# An antibody Fv against a Snodgrassella beta-lactamase

The starting design was an antibody Fv modelled against a largely helical site on a beta-lactamase from Snodgrassella, whose sequence here may represent a single domain. All structures and binding effects below came from computation, not measurement.

Target sequence: MYSDGLGVKQDYEQAAKYFHLAAEQGNVTAQFNLGVYYRYGYGIKQNYKKALSYYQLAAEQGNIIAQYNLGVIYI

Starting design: VH: EVQLVQSGAEVKKPGESLRISCKGSGYNFRLYPIEWVRQMPGKGLEWMGDIFSSISLKNYSPSFQGHVTISADKSISTAYLQWSSLKASDTAMYYCARAYNIWIDGLAYWGQGTLVTVSS VL: DIVMTQTPLSLPVTPGEPASISCKSSQSLLDKSYGRNDLTWYLQKPGQSPQLLIYWANKRFSGVPDRFSGSGSGTDFTLKISRVEAEDVGVYYCQNDYEEPYTFGQGTKLEIK

Computed backbone of the complex, before any changes:
Amino acid sequence: MYSDGLGVKQDYEQAAKYFHLAAEQGNVTAQFNLGVYYRYGYGIKQNYKKALSYYQLAAEQGNIIAQYNLGVIYI
Amino acid sequence: EVQLVQSGAEVKKPGESLRISCKGSGYNFRLYPIEWVRQMPGKGLEWMGDIFSSISLKNYSPSFQGHVTISADKSISTAYLQWSSLKASDTAMYYCARAYNIWIDGLAYWGQGTLVTVSS
Amino acid sequence: DIVMTQTPLSLPVTPGEPASISCKSSQSLLDKSYGRNDLTWYLQKPGQSPQLLIYWANKRFSGVPDRFSGSGSGTDFTLKISRVEAEDVGVYYCQNDYEEPYTFGQGTKLEIK
């Protein structure tokens, strides 16, 4: 039986896969969440370039939190 | 269709400044970093760095940090590579490139290259 | 920095015969979350810009003939051409897409002999 920390890792990995599927279908929240996951390495290897691209994609569709996160990364 | 069109070849002397350009079209320029790759005469490819134009966030390979400046003007979908003082060792072909899409790795779209020749 | 080492550096081939190019990385390129290797192959034909051949070590890019295949995992990768054609002449590069700097191998020049 794995620890609570390992269970959290599995949840992130599964969530990342579902967000990717939804993001490919145009779901703006999933695109934003993939941005967060790539930024911090949740359930996927950290990748700032992909994080920025997903944030930009979500931000251009009106996601206010993605707009904020682009600003925070800039600073 | 995605296109990256670079500025023309340059012949310069050591100590001169230079800015070359890469203009993207056929896609939302703000969604993708523009990546710069150097190829010295008879040599292989070297990743120099990239820029995410939306917030002007740039990253450099350590080998190029402090030696060139990467910049962009998102209003005209153009990325730049700039030297304040060229050296003969800067003689090379310079490519800009972009990934296929956000998900898939790999540089699918390449500019035609800008040949920079620096000689006395 | 991840060092990418290609062998051979020069590869003369008779048309119609197979070719094989090795690429080794100084550390693993395996993204364990997805079971994917962040290794990319390019071809630079004479006088042209590089073109994408293989991504994630073993996935052919759109329009790439099926005589090209990629394999390997971790630190050891191979590009194979099952039957070399004249249009395959050029320099082949592997690239680390795992972490910055995204380093290339030295290149393998494929020539018809």

Numbering runs sequentially along each chain and follows no antibody scheme. Heavy-chain CDR-H1 and CDR-H2 lay along the target's helical stretch from Lys49 to Glu60, while CDR-H3 reached target His20, Tyr38, Lys50 and Tyr54. Light-chain CDR-L1 and CDR-L3 met the target loop from Gly43 to Lys45. Each design was built from and compared with the best one so far, called the reference.

## 1. Heavy-chain Asn28Val

Asn28, in CDR-H1, donated a hydrogen bond to target Glu60. Predicted affinity for Asn28Val declined from the reference. The variant could not be placed reliably on the target, so its contacts were unknown. Valine cannot hydrogen-bond through its side chain and probably made a poor neighbour for the carboxylate.

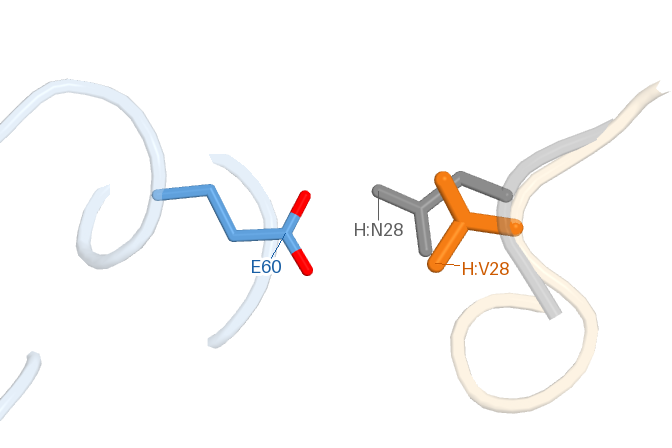
Heavy-chain Asn28Val beside target Glu60, with the old side chain gray, the new one orange and target residues blue. Throughout, dashed lines are the polar contacts of just the one model drawn; the text counts only contacts that most of the models share.

## 2. Light-chain Tyr98Asp

Tyr98, in CDR-L3, rested against target Lys45 and made a backbone hydrogen bond to it. Tyr98Asp was expected to leave binding about as it was. Aspartate kept the backbone bond and formed a salt bridge with the lysine, but the pose shifted and contacts with target Gly43, Leu52 and Ile73 were lost. Those losses may have offset the new charge pair.

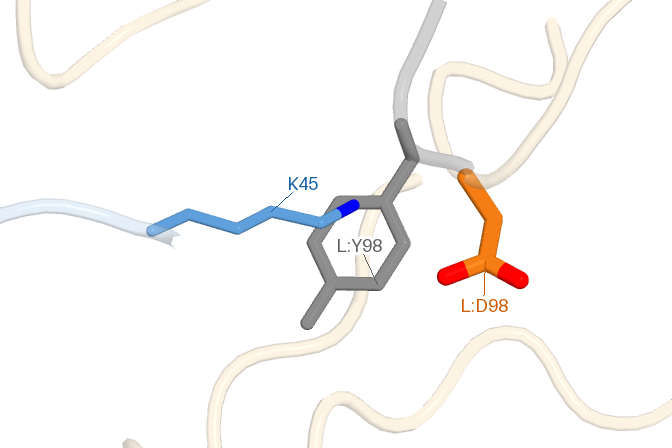
Light-chain Tyr98Asp with target Lys45.

## 3. Heavy-chain Trp103Asp

Trp103, in CDR-H3, packed against target His20 and Tyr38, hydrogen-bonded to that histidine, and made a backbone bond to target Lys50. Modelled binding for Trp103Asp showed a gain over the reference.

Aspartate retained the backbone bond and hydrogen-bonded to target His20, Tyr38 and Tyr54. Light-chain Tyr34 also reached target His20, although contacts from heavy-chain Leu57 and light-chain Ser33 were lost. These target rings all carry hydrogen-bond donors, which a compact carboxylate probably satisfied better than a bulky indole. This design became the reference.

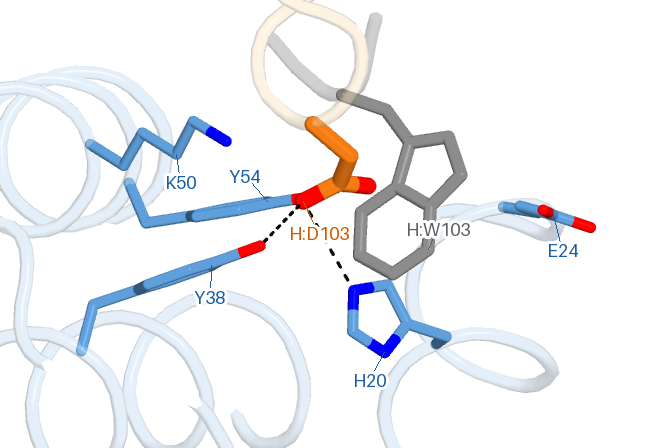
Heavy-chain Trp103Asp among target His20, Tyr38, Lys50 and Tyr54.

## 4. Heavy-chain Phe52Val/light-chain Asp31Asn

Heavy-chain Phe52, in CDR-H2, covered target Leu52 and Ser53, while light-chain Asp31, in CDR-L1, only grazed target Lys45. Predicted affinity for the pair fell below the reference. No dependable pose emerged. Losing the aromatic surface or the charge near the lysine could each have mattered, and neither substitution was tried alone.

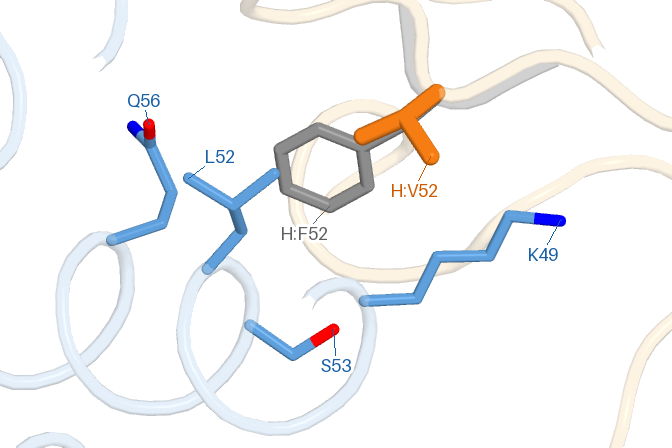
Heavy-chain Phe52Val, laid onto the earlier design's pose, near target Lys49, Leu52, Ser53 and Gln56.

## 5. Heavy-chain Ile102Val

Ile102, in CDR-H3, nestled against target Lys50, Ser53 and Tyr54. Ile102Val was expected to weaken binding greatly. The variant's placement was uncertain. Valine is only one carbon smaller, which suggested that a close fit mattered here, though no contacts were available to explain so large a loss.

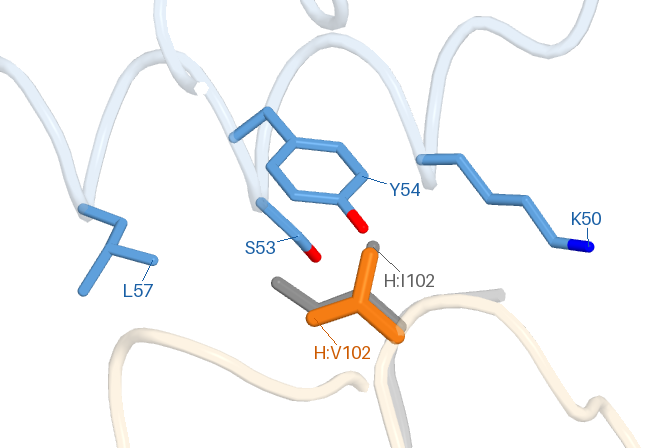
Heavy-chain Ile102Val beside target Lys50, Ser53, Tyr54 and Leu57.

## 6. Light-chain Ser33Ala

Ser33, in CDR-L1, lay against target Ile44. Computed binding for Ser33Ala was on a par with the reference. Alanine kept that contact, while neighbouring light-chain Tyr34 stopped packing against target His20. The serine hydroxyl appeared dispensable.

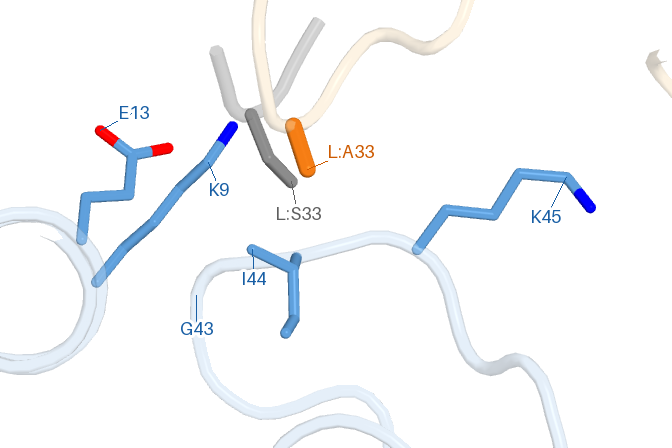
Light-chain Ser33Ala near target Gly43, Ile44 and Lys45.

## 7. Light-chain Tyr34Phe

Tyr34, in CDR-L1, touched target Ala16, His20 and Ile44 and hydrogen-bonded to the histidine. Predicted affinity for Tyr34Phe showed no real departure from the reference. Phenylalanine still leaned on target His20 and Ile44, without the hydrogen bond. Heavy-chain Glu35 gained a salt bridge with target Lys49, while heavy-chain Asp103 lost its bond to target Tyr38. The ring alone seemed sufficient.

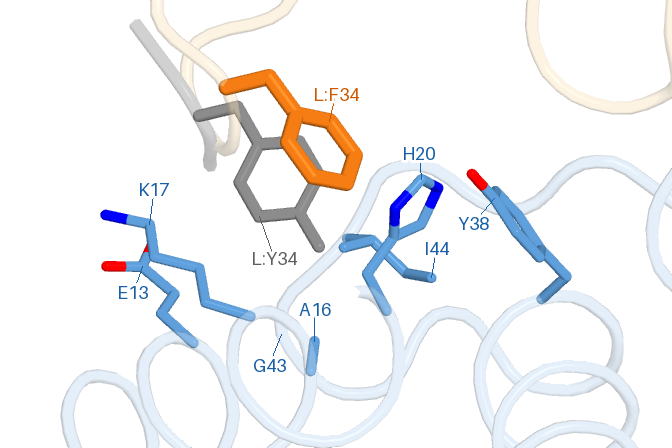
Light-chain Tyr34Phe among target Ala16, His20, Tyr38 and Ile44.

## 8. Light-chain Ser33Thr

The reference still had Ser33 against target Ile44. Ser33Thr was expected to make little difference to binding. Threonine kept the packing, hydrogen-bonded to the backbone of target Gly43 and made a backbone bond to target Lys17. Heavy-chain Glu35 again paired with target Lys49. The extra polar contacts may merely have replaced bonds to water.

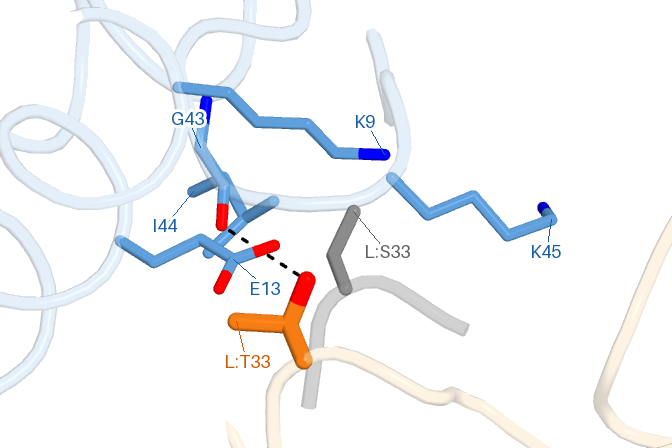
Light-chain Ser33Thr near target Gly43, Ile44 and Lys45.

## 9. Heavy-chain Ile55Ser

Ile55, in CDR-H2, made hydrophobic contact with target Leu52 and Tyr74. Modelled binding for Ile55Ser roughly matched the reference. The pose shifted, and serine hydrogen-bonded to target Ser53. Heavy-chain Tyr32 reached target Glu24 and heavy-chain Phe52 met target Lys49 and Lys50, while CDR-H1 lost contacts with target Ser53, Gln56 and Glu60. One arrangement had apparently been traded for a comparable one.

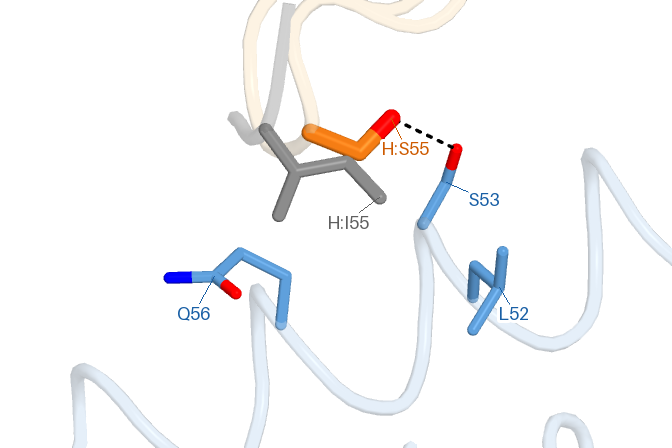
Heavy-chain Ile55Ser, with the old binder laid onto the new pose, near target Leu52, Ser53 and Gln56.

## 10. Heavy-chain Leu57Tyr

Leu57, in CDR-H2, only brushed target Leu52. Predicted affinity for Leu57Tyr improved on the reference. Tyrosine spread across target Tyr48, Lys49 and Leu52, and heavy-chain Phe52 gained contact with target Gln56. The longer, flatter side chain probably covered nonpolar surface that leucine could not reach. The substitution joined Trp103Asp in the reference.

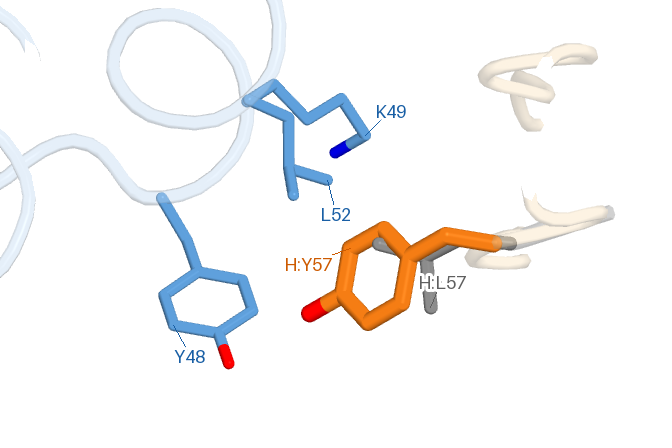
Heavy-chain Leu57Tyr against target Tyr48, Lys49 and Leu52.

## 11. Heavy-chain Asp103Leu

Asp103 hydrogen-bonded to target His20, Tyr38 and Tyr54, and through the backbone to target Lys50. Asp103Leu was expected to weaken binding. Only the backbone bond survived, and heavy-chain Ile102 lost its packing against target Lys50. Leucine resembles aspartate in shape but cannot accept hydrogen bonds, so this site appeared to reward polarity and not simply a side chain smaller than tryptophan.

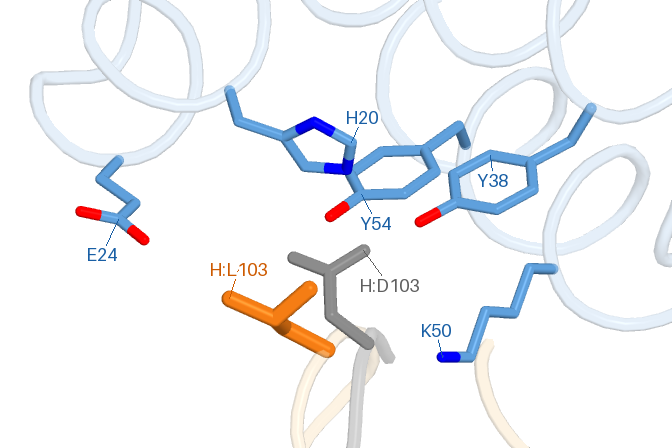
Heavy-chain Asp103Leu among target His20, Tyr38, Lys50 and Tyr54.

## 12. Heavy-chain Leu31Val/Pro33Phe

In CDR-H1, Leu31 packed against target Gln56 and Leu57 and made a backbone bond to target Ser53, while Pro33 touched target Lys49. Computed binding for Leu31Val/Pro33Phe showed a large gain over the reference.

Valine preserved leucine's contacts, and phenylalanine spanned target Lys49 and Leu52. Heavy-chain Ile102 reached target Leu57, and light-chain Ser33 bonded to the backbone of target Lys45. Target Lys49 gained a salt bridge with heavy-chain Glu35 but lost one with light-chain Glu100, along with packing from heavy-chain Asp50 and Tyr57. A closer fit along the helix was a plausible cause, though neither substitution could be credited separately. Both entered the reference.

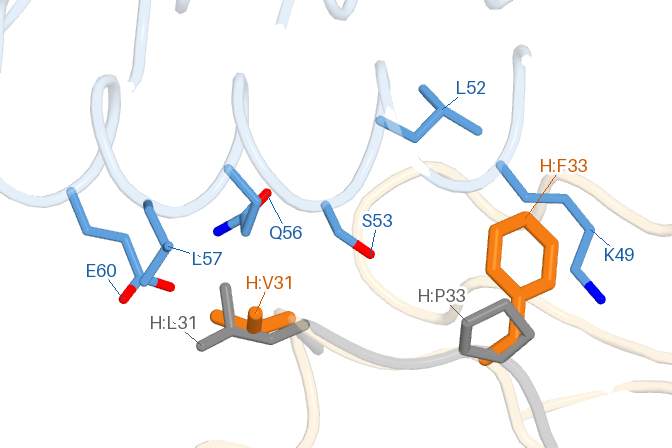
Heavy-chain Leu31Val/Pro33Phe along target Lys49, Leu52, Ser53, Gln56 and Leu57.

## 13. Heavy-chain Ser56Gly

Ser56, in CDR-H2, made only glancing contact with target Tyr74. Predicted affinity for Ser56Gly stayed level with the reference. Glycine had no persistent target contact, so the serine had probably contributed little.

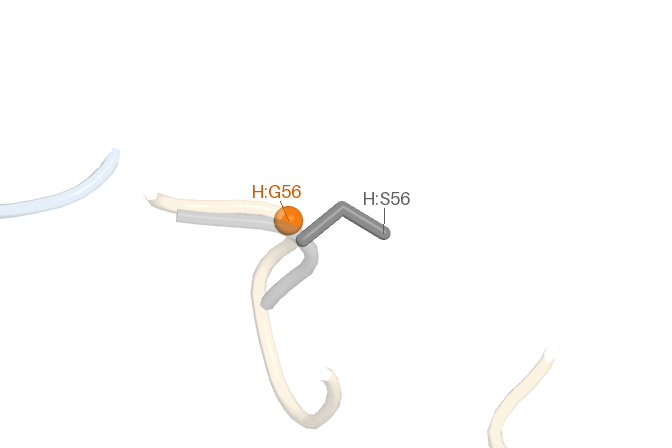
Heavy-chain Ser56Gly, with no target residue close enough to draw.

## 14. Light-chain Tyr34Phe

In the updated reference, Tyr34 hydrogen-bonded to target His20 and rested on target Ile44. Tyr34Phe was expected to leave binding essentially unchanged. Phenylalanine packed against both residues, again suggesting that ring contact could stand in for the hydroxyl's bond.

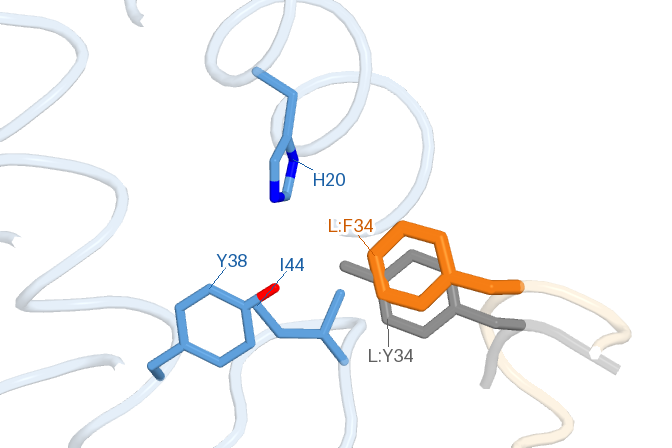
Light-chain Tyr34Phe near target His20, Tyr38 and Ile44.

## 15. Heavy-chain Arg30Lys/light-chain Tyr34Phe

Heavy-chain Arg30, in CDR-H1, lay against target Gln56, while light-chain Tyr34 contacted target His20 and Ile44. Modelled binding for the pair was at parity with the reference. Lysine kept the packing and added a salt bridge with target Glu60, and phenylalanine behaved as before. Since Tyr34Phe alone had been neutral, the new bridge seemed to add little.

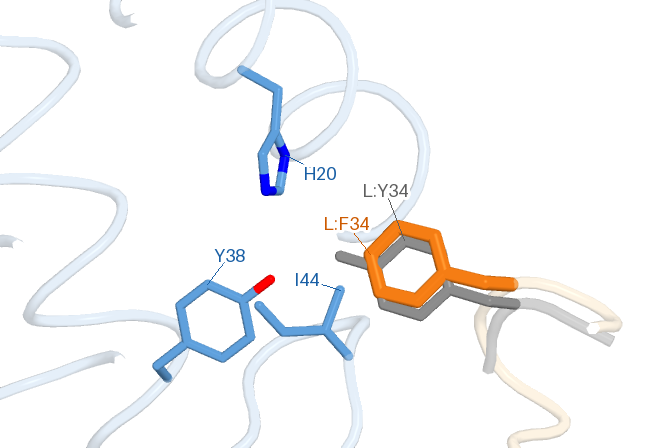
Light-chain Tyr34Phe, from the paired design, near target His20, Tyr38 and Ile44.

## 16. Heavy-chain Ser56Gly/Leu107Phe

Ser56 skimmed target Tyr74, and Leu107, in CDR-H3, had no lasting target contact. Predicted affinity for Ser56Gly/Leu107Phe did not depart appreciably from the reference. Neither new residue engaged the target steadily, which probably explained the result, although light-chain Tyr34 gained a hydrogen bond to target Tyr38.

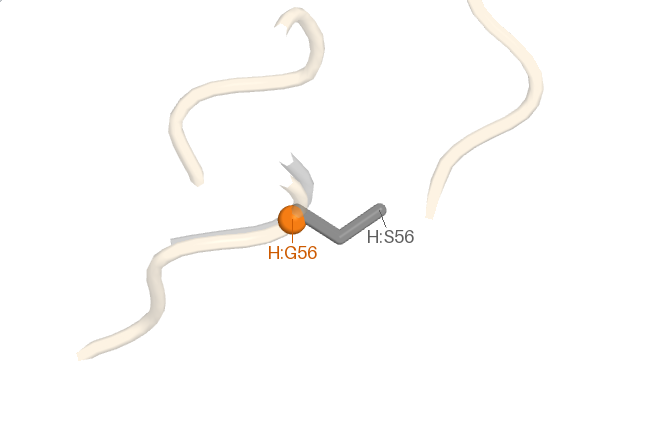
Heavy-chain Ser56Gly, from the paired design, with no target residue close enough to draw.

## The final design and what the target favors

Design 12 was the best overall, carrying heavy-chain Leu31Val/Pro33Phe/Leu57Tyr/Trp103Asp. It was predicted to bind far better than the start, with moderate confidence in the modelled interface.

Final design: VH: EVQLVQSGAEVKKPGESLRISCKGSGYNFRVYFIEWVRQMPGKGLEWMGDIFSSISYKNYSPSFQGHVTISADKSISTAYLQWSSLKASDTAMYYCARAYNIDIDGLAYWGQGTLVTVSS VL: DIVMTQTPLSLPVTPGEPASISCKSSQSLLDKSYGRNDLTWYLQKPGQSPQLLIYWANKRFSGVPDRFSGSGSGTDFTLKISRVEAEDVGVYYCQNDYEEPYTFGQGTKLEIK

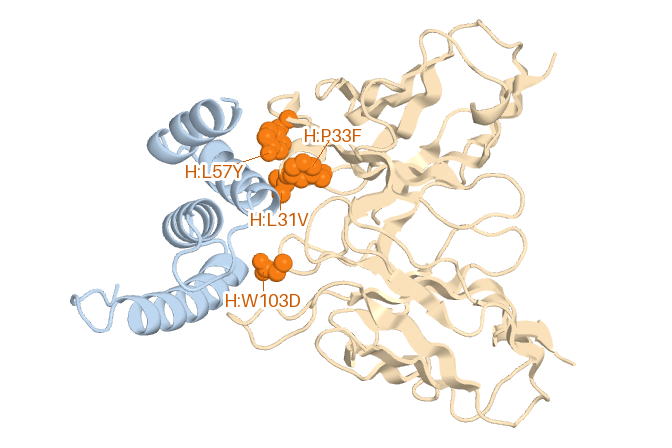
The whole final complex, with the target pale blue, the binder pale orange and side chains that differ from the start as orange spheres.

The predictions favored a heavy chain that combined polar anchors with close packing. Heavy-chain position 103 suited a small hydrogen-bond acceptor facing target His20, Tyr38 and Tyr54, position 102 suited isoleucine, and position 28 suited a donor for target Glu60. Aromatic rings at heavy-chain positions 33, 52 and 57 surrounded target Leu52, with valine at 31 further along the helix, though the evidence for 31, 33 and 52 came only from paired substitutions. Heavy-chain Glu35, Asp50 and Asp105 paired with target Lys49 and Lys50, but were never varied.

The predictions argued against shortening heavy-chain Ile102, placing aliphatic side chains at heavy-chain 28 or 103, and combining heavy-chain Phe52Val with light-chain Asp31Asn. Light-chain positions 33, 34 and 98 tolerated the substitutions tried, and extra polar contacts at the edge of the interface brought no predicted gain.